# Pairing Strands and Fitting Side Chains on CheX

An exposed β-sheet poses two chemical problems for a binder. Its edge offers backbone groups that need well-aligned hydrogen-bond partners, while its face mixes nonpolar side chains with polar ones that are costly to strip of water. The site considered here, on the chemotaxis protein CheX from an unclassified Nocardioides, presented both to a 63-residue minibinder.

Target sequence: MTGTTVDSQIDELSELDVVSVVEEVWATFLGADAFMPLIPLAPGTPAPADPCWDAAITVAGAWQGIIMISLEAGLAHHVTEAMLGLEPGGEHSTEDVVDAVGELVNVIGGNIKGLVPGPSKLSLPMVARAPIRVSSLVELVRLPLAWGEHQLALVVGVPAGGDSVEVGT

Starting binder: DEIVIEDEEGLRIRIEKDEDGRPVIELEFPSEEAAANFAKDFEDLEIAIADGADFEELLARFQ

A model of the two together, with the target as the first chain:
């Protein structure tokens, strides 16, 4: 019964817990604009496509997994502006976006790490202005979300050892 | 046709074109084990992607 480890990790992390993490982090980072709620979208809603900003971070240890976020590009810029204390549309660099999106996924990842059995370690984040996919991923939680007119998606998953497993559908 | 980069932890990064010729990044873990510091080994790649390099530019840079 080699599949028991994946099933055990499913039981240790609930969708509601992950939603709570995202809402808390969102309020922290976007506080002045927090009057707009995060709205869950239908489960089959695809992740934001180009232009997008994707980020990934891993948890390694007693619990092992990957946390991925896809942000509509306009939203990634809003997050960056909020973190820098800029007015909407304020100038910032591409490197500023990388830093902001990386910090966002790092904070989300740190909170999820606190929900799963330890000890464990977070990786550094990877940030790309391109879709990031994980081969052979078993999705534990998938949250397509809207924030105002913007879309994002969060995925928490575990890699599985099969080449035939579809990722990011 | 594709760029493949592997770190010392065994994480593999594959970059392919999509239907429109744009890069798509695929992370491959060699087993059920997650890599702890995968992004550190790929900092130059991250910068190139963030600057909007297309697939042909990435191929030339990381060949």
């Amino acid at each position: 019964m080699t599949g028991t480890t994946v099933d055990s990790q499913i039981d240790e992390l609930s969708e509601l817990d992950v939603v709570s993490v995202v809402e808390e982090v969102w309020a922290t980072f976007l506080g002045a604009d927090a009057f707009m709620p995060l709205i869950p979208l239908a489960p089959g809603t695809p992740a934001p496509a180009d232009p997008c900003w994707d980020a990934a971070i891993t948890v390694a240890g007693a619990w092992q997994g990957i946390i991925m976020i896809s942000l509509e590009a306009g939203l990634a810029h809003h997050v960056t502006e909020a973190m820098l204390g800029l007015e909407p549309g304020g100038e910032h660099s591409t490197e500023d976006v990388v830093d902001a999106v990386g910090e966002l996924v790092n904070v989300i990842g740190g909170n999820i790490k606190g929900l799963v059995p330890g000890p464990s370690k977070l990786s550094l984040p990877m940030v790309a202005r391109a879709p990031i996919r994980v081969s052979s991923l078993v999705e534990l939680v998938r949250l397509p979300l809207a924030w105002g007119e913007h879309q994002l998606a969060l995925v928490v998953g575990v890699p599985a050892g099969g080449d035939s497993v579809e990722v990011g559908t | 046709d594709e760029i493949v980069i592997e770190d010392e932890e065994g994480l593999r990064i594959r970059i392919e074109k999509d239907e429109d010729g744009r890069p798509v990044i695929e992370l491959e873990f060699p087993s059920e084990e997650a890599a702890a510091n995968f992004a550190k080994d790929f900092e130059d790649l991250e910068i190139a992607i963030a600057d909007g390099a297309d697939f042909e530019e990435l191929l030339a840079r990381f060949q």

All structures and changes in binding described here were predicted by computation, and none was measured.

In the starting model, the binder's third strand paired with the target's backbone from Pro131 to Ser135. Its first helix and the following loop covered the sheet around target Thr58 and the neighboring Met126, and its second helix reached target Trp53 and Arg129. Each variant was made from the baseline, the best design up to that point, and compared with it. Swaps always refer to binder residues.

## The paired strand and the sheet face

The first variant combined Arg22Gly and Pro23Ala, and it ranked far worse. Arg22, on the third strand, had formed a salt bridge with target Asp50, while Pro23 only grazed the target. The variant could not be placed reliably. Losing the charge and loosening the backbone were both plausible causes.

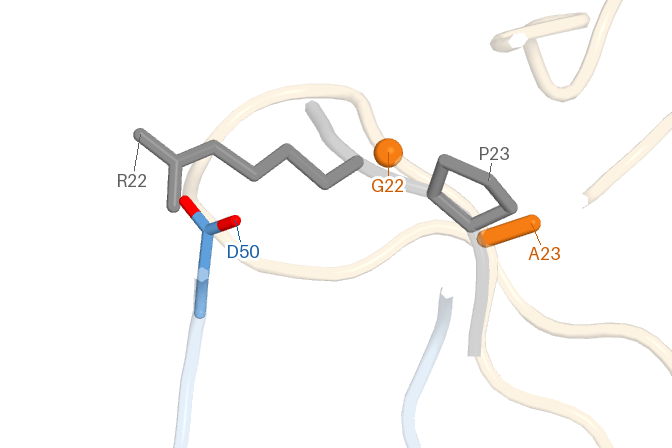
Arg22Gly and Pro23Ala are shown with target Asp50, with old side chains gray, new ones orange and target residues blue. In every panel, a dashed line is a polar contact in that particular model; a bond that most other predictions lack is treated as absent in the text.

Phe38Leu with Ile49Ser was predicted to be harmful. From its loop, Phe38 had covered target Ala56, Ile57, Thr58, Ser123 and Met126, of which leucine retained only Thr58. On the second helix, serine gave up the isoleucine's hold on target Ala128 and Arg129. The binder shifted, and its Phe42 took over part of the vacated surface, apparently without making up for the smaller side chains.

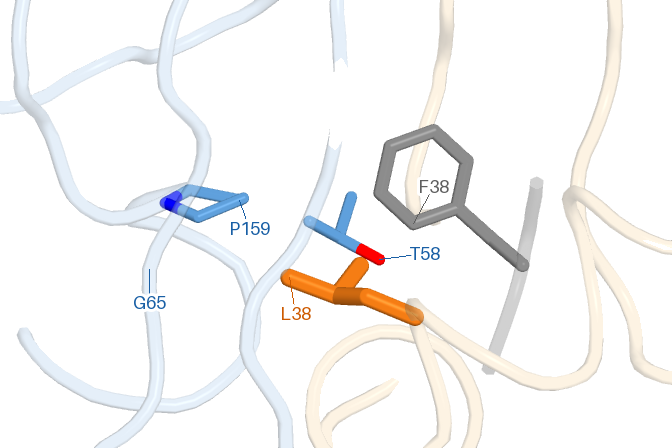
Phe38Leu is shown near target Thr58, Gly65 and Pro159, with the old binder laid onto the new pose.

Ile13Gln, Phe29His and Glu46Ser together ranked far worse, leaving no trustworthy model of the complex. Ile13 had rested on target Met126, Phe29 had sat among target Thr58, Ile66, Val134 and Pro159, and Glu46 had hydrogen-bonded to the backbone of target Val127. Histidine is a polar substitute in such hydrophobic surroundings, but any of the swaps could have contributed.

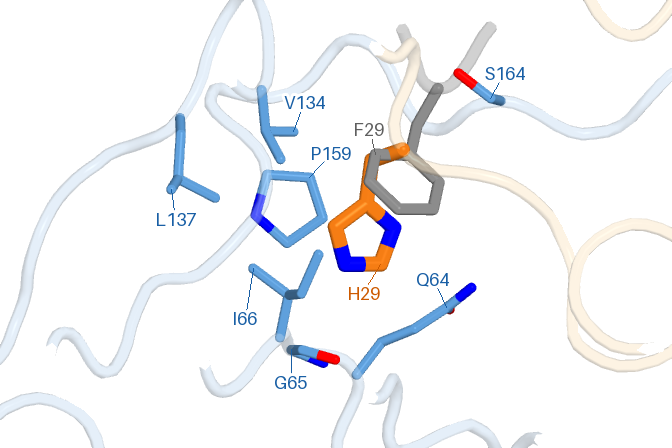
Phe29His is shown among target residues including Ile66, Val134 and Pro159.

The combination of Glu28Ser, Ala35Ile and Glu56Gln was predicted to be helpful and became the baseline. On the first helix, Ile35 kept the alanine's backbone hydrogen bond to target Thr58 and added side-chain contact with that residue and target Pro159, plausibly filling spare room. Ser28 hydrogen-bonded to target Ser135, and binder Glu32 to target Gln64. Gln56 made no lasting contact. The credit could not be divided among the swaps.

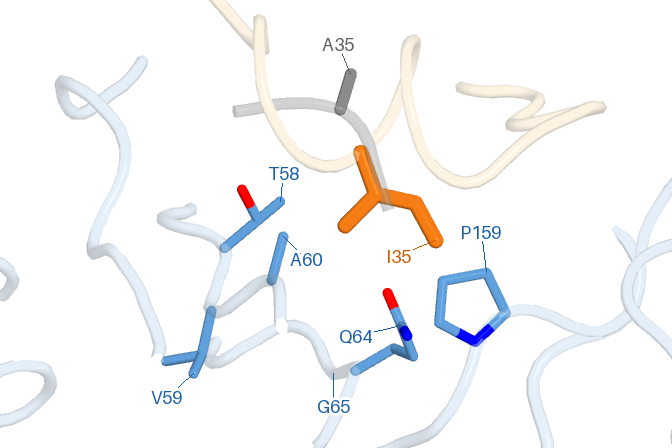
Ala35Ile is shown beside target Thr58, Ala60, Gln64 and Pro159.

Phe29Ser with Pro30Lys ranked far worse, and its placement was uncertain. Serine was too small and polar to cover target Ile66 and Val134 as the ring had, whereas Pro30 had only brushed the target. Together with the histidine variant, this suggested a need for hydrophobic bulk at position 29, although neither tested it alone.

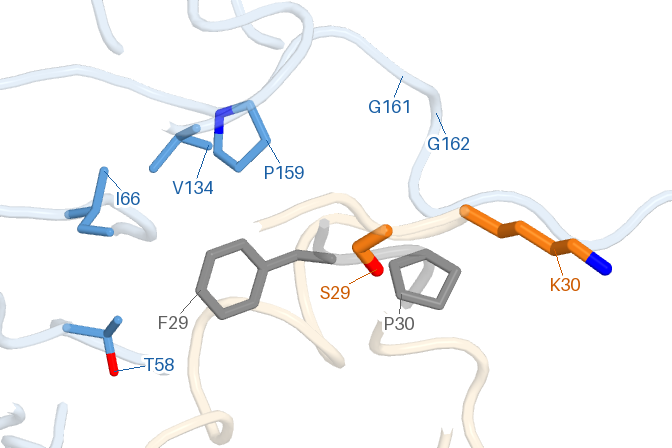
Phe29Ser and Pro30Lys are shown with target Thr58, Ile66, Val134, Pro159, Gly161 and Gly162.

## The helices and their connecting loop

A variant carrying Glu32Ala, Ala36Glu and Ala50Pro was predicted to be very harmful. The hydrogen bond from position 32 to target Gln64 disappeared, although Glu36 supplied another. Binder position 50 left target Trp53 for Thr94, and Ile35 lost its backbone bond to target Thr58. Proline lacks the amide hydrogen that a helix normally uses, so it may have disturbed the second helix.

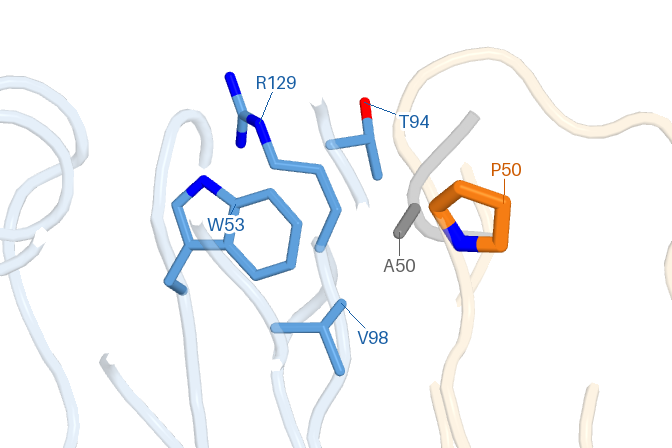
Ala50Pro is shown with target Trp53, Thr94, Val98 and Arg129.

Leu27Glu and Ile35Gln ranked far worse as a pair, and no dependable complex emerged. Leu27 had lain against target Ile132 while its backbone paired with target Arg133 and Ser135. Glutamate would have brought a charge into this nonpolar seam, and glutamine a polar amide beside target Pro159. The cost of dehydrating those groups was a likely explanation.

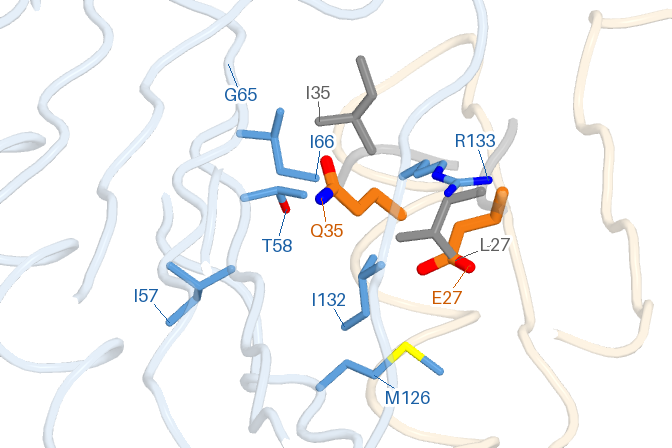
Leu27Glu and Ile35Gln are shown near target Thr58, Ile66, Met126 and Ile132, with the variant laid onto the earlier pose.

Pro30Ile with Phe38Met was predicted to be harmful. Ile30 found no regular partner. Met38 still reached target Ala56, Ile57 and Thr58 but missed Met126, which binder Glu46 also lost and Leu27 picked up. A flexible chain seemed to cover this broad patch less well than a flat ring.

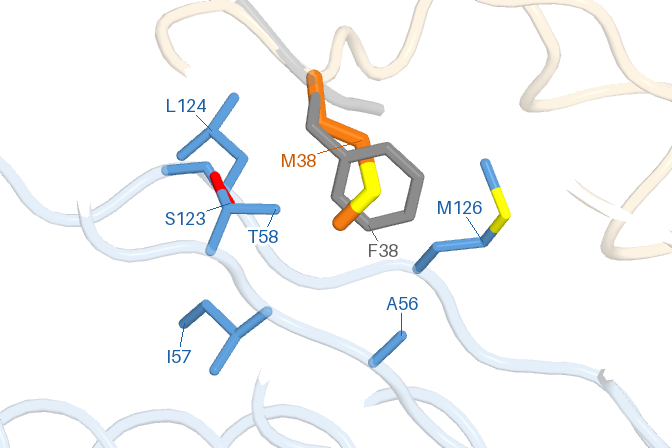
Phe38Met is shown with target Ala56, Ile57, Thr58 and Met126.

Ile13Glu combined with Ile49Tyr ranked far worse. Position 13 only skimmed target Met126, both before and after. Tyrosine met target Ala128 and Ala130 in place of Arg129, and binder Glu46 lost its hydrogen bond to the backbone of target Val127. The ring may have unsettled the second helix, though the new charge at position 13 could also have mattered.

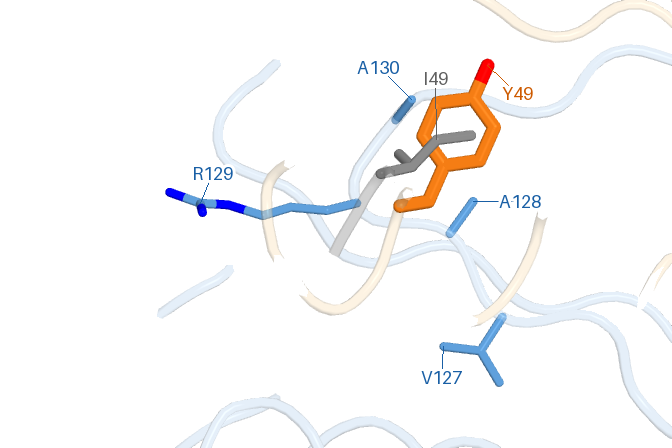
Ile49Tyr is shown along target Val127, Ala128, Arg129 and Ala130.

Pro30Phe and Ile47Met were predicted to be helpful together, and both entered the baseline. Phe30 reached target Asp163, where proline had merely grazed the nearby glycines. Ile47 had touched Val98 on a target helix, and the longer methionine extended that contact to Glu95. Binder Glu16 also gained a salt bridge with target Arg133. Greater reach at the margins may have explained the gain.

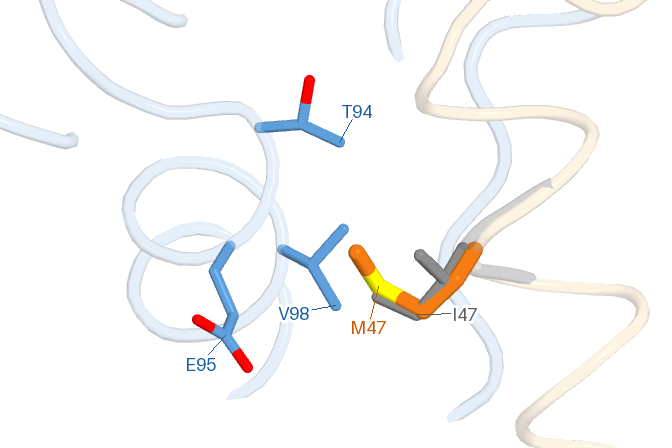
Ile47Met is shown beside target Thr94, Glu95 and Val98.

## Along the third strand and beside Met126

Glu26Asp with Leu27Phe was predicted to be harmless, ranking about level with the baseline, which was retained. The shorter Asp26 exchanged a salt bridge with target Arg133 for a hydrogen bond to target Ser135. Phe27 lost target Val134 but preserved the backbone pairing and the contacts with target Met126 and Ile132. The seam appeared to accept another hydrophobic shape.

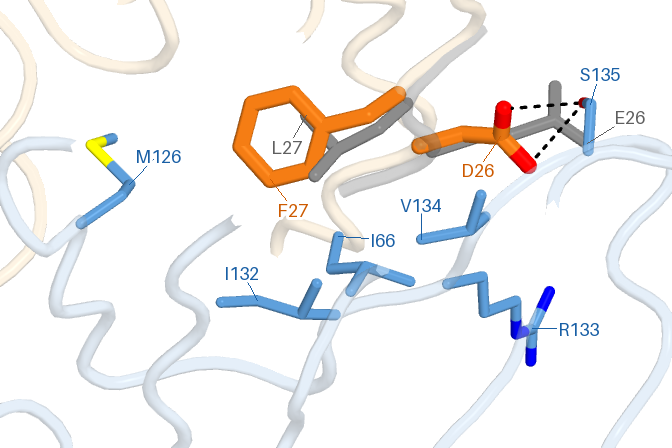
Glu26Asp and Leu27Phe are shown with target Met126, Ile132, Arg133, Val134 and Ser135.

Arg22Lys, Ile25Val and Ala36Glu likewise left the ranking essentially unchanged and were not kept. Lysine maintained the salt bridge to target Asp50, and valine maintained both the strand pairing and the contact with target Ile132. Glu36 gained a salt bridge to target Lys121 without evident net benefit. Its tolerance here pointed toward Glu32Ala or Ala50Pro as the trouble in their earlier combination.

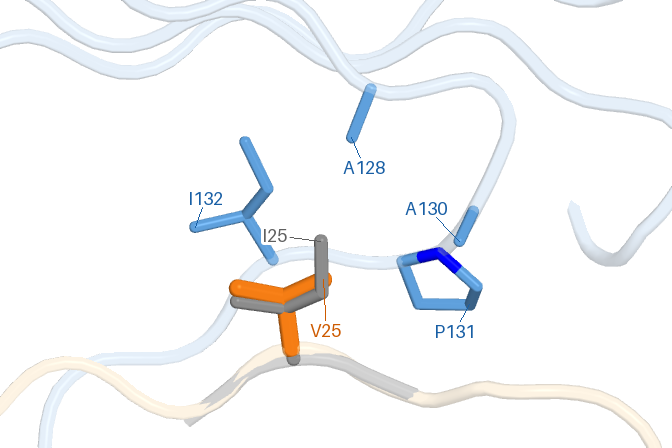
Ile25Val is shown near target Ala128, Ala130, Pro131 and Ile132.

Arg22Lys paired with Phe42Val ranked better and became the baseline. Lys22 again bridged to target Asp50. In the loop, Phe42 had made only glancing contact with target Met126, but the smaller valine settled against it, as did binder Ile25. Since lysine largely reproduced the arginine's role, a closer fit around the methionine was the likelier cause, though Phe42Val was never tested alone.

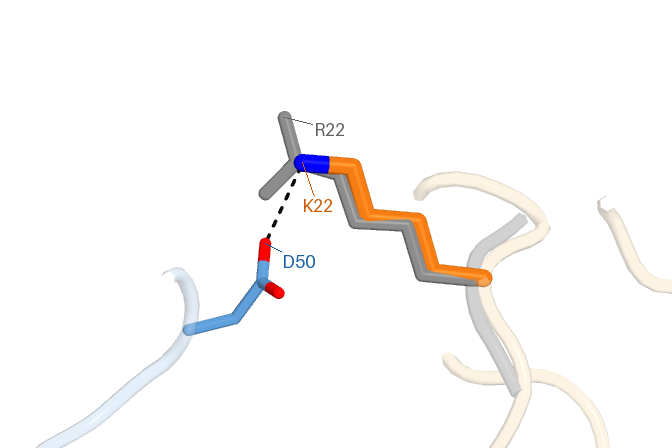
Arg22Lys is shown with target Asp50.

Ile25Val with Phe38Leu was predicted to be very harmful. Val25 kept its backbone pairing but lost target Met126, as did binder Val42. Leu38 held most of the ring's contacts apart from target Ser123, yet Ile35 parted from target Pro159 and Ile49 from target Arg129. Every replacement of Phe38 had accompanied a worse ranking, which cast suspicion on the leucine. However, the earlier tolerance of Val25 might not have survived the change in baseline.

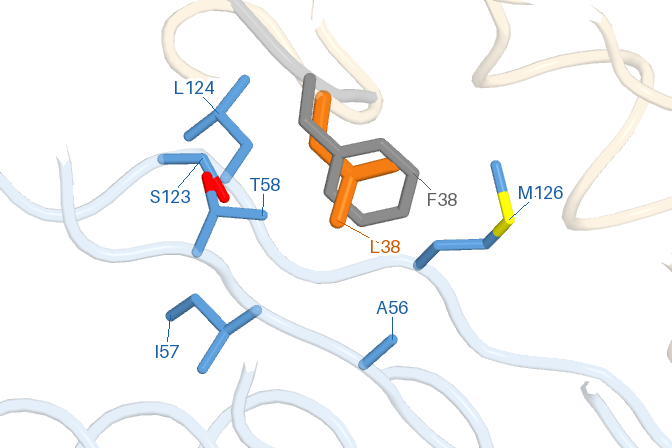
Phe38Leu is shown with target Ala56, Ile57, Thr58, Ser123 and Met126.

For Ala39Gly with Leu59Ile the prediction was harmless, with no appreciable change, and the baseline stood. Glycine surrendered the alanine's contacts with target Leu124 and Met126, while neighboring Phe38 gained a backbone hydrogen bond to that leucine. These effects may have offset each other. Position 59, on the third helix, stayed clear of the target.

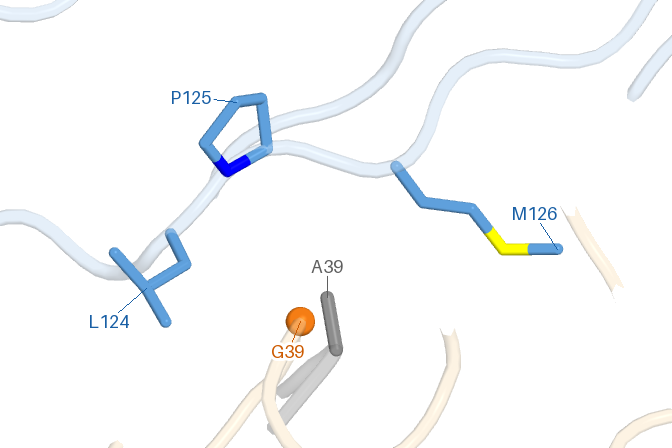
Ala39Gly is shown beside target Leu124, Pro125 and Met126.

## The rim of the interface

Glu26Asp, Ile49Gln and Gly52Ile ranked far worse and gave no credible binding arrangement. Asp26, on the strand beside target Ser135, had been tolerated before, so the other swaps were more suspect. Glutamine replaced a nonpolar contact with target Ala128 and Arg129, and isoleucine may have strained or crowded the loop where glycine had just touched that arginine.

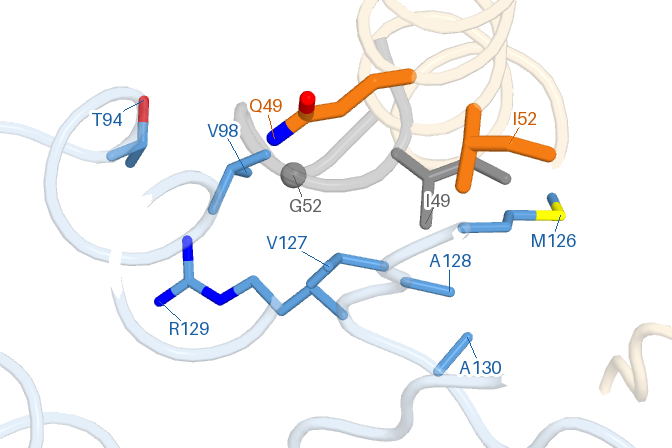
Ile49Gln and Gly52Ile are shown near target Val127, Ala128, Arg129 and Ala130, with the variant laid onto the earlier pose.

Glu32Lys, Ile35Arg and Val42His were together predicted to be harmful. Lys32 lost target Gln64. Arg35 hydrogen-bonded to that glutamine and kept the backbone bond to target Thr58, but gave up the isoleucine's snug fit against Thr58 and Pro159. Both His42 and binder Ile25 lost target Met126. The new polar bond apparently did not repay the lost hydrophobic contact.

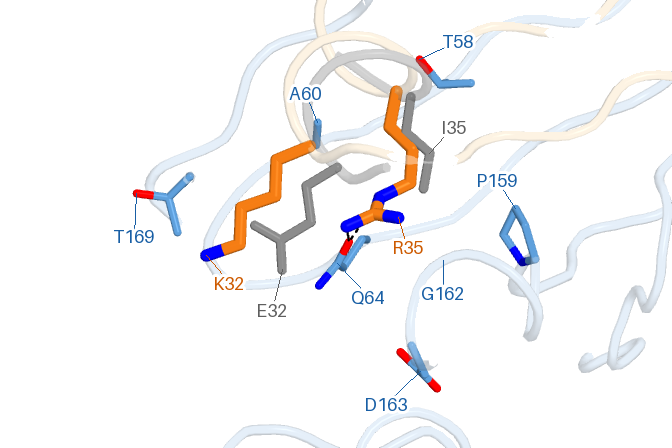
Glu32Lys and Ile35Arg are shown with target residues including Thr58, Ala60, Gln64 and Pro159.

## What the site asks of a binder

The best design was the baseline established by Arg22Lys and Phe42Val, which also carried Glu28Ser, Pro30Phe, Ala35Ile, Ile47Met and Glu56Gln. It ranked far better than the start, and its interface was modelled with confidence.

Final binder: DEIVIEDEEGLRIRIEKDEDGKPVIELSFFSEEAIANFAKDVEDLEMAIADGADFQELLARFQ

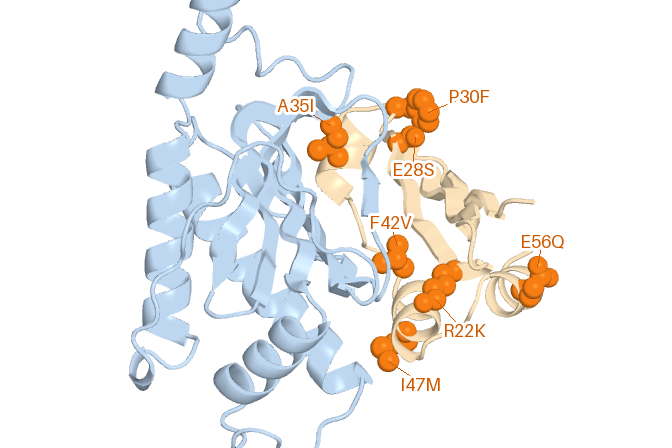
The final complex is shown with the target pale blue, the binder pale orange and the side chains that differ from the start as orange spheres.

Because swaps came in groups, the preferences at single positions remained inferences. The predictions favored a strand paired with the target's backbone from Pro131 to Ser135, with hydrophobic residues at binder positions 25 and 27 and either lysine or arginine at 22 facing target Asp50. Across the sheet, they favored phenylalanine at 29 and 38, isoleucine at 35 against target Thr58 and Pro159, and a compact valine at 42 against target Met126. On the second helix, they favored Glu46 bonded to the backbone of target Val127, Met47 reaching target Glu95 and Val98, Ile49 against target Ala128 and Arg129, and Ala50 beside target Trp53.

Binder positions 26, 36, 39 and 59 appeared more forgiving. The predictions argued against polar or charged side chains at 27, 29, 35, 42 and 49, against exchanging the Phe38 ring for leucine or methionine, and against glycine at 22 or proline at 50.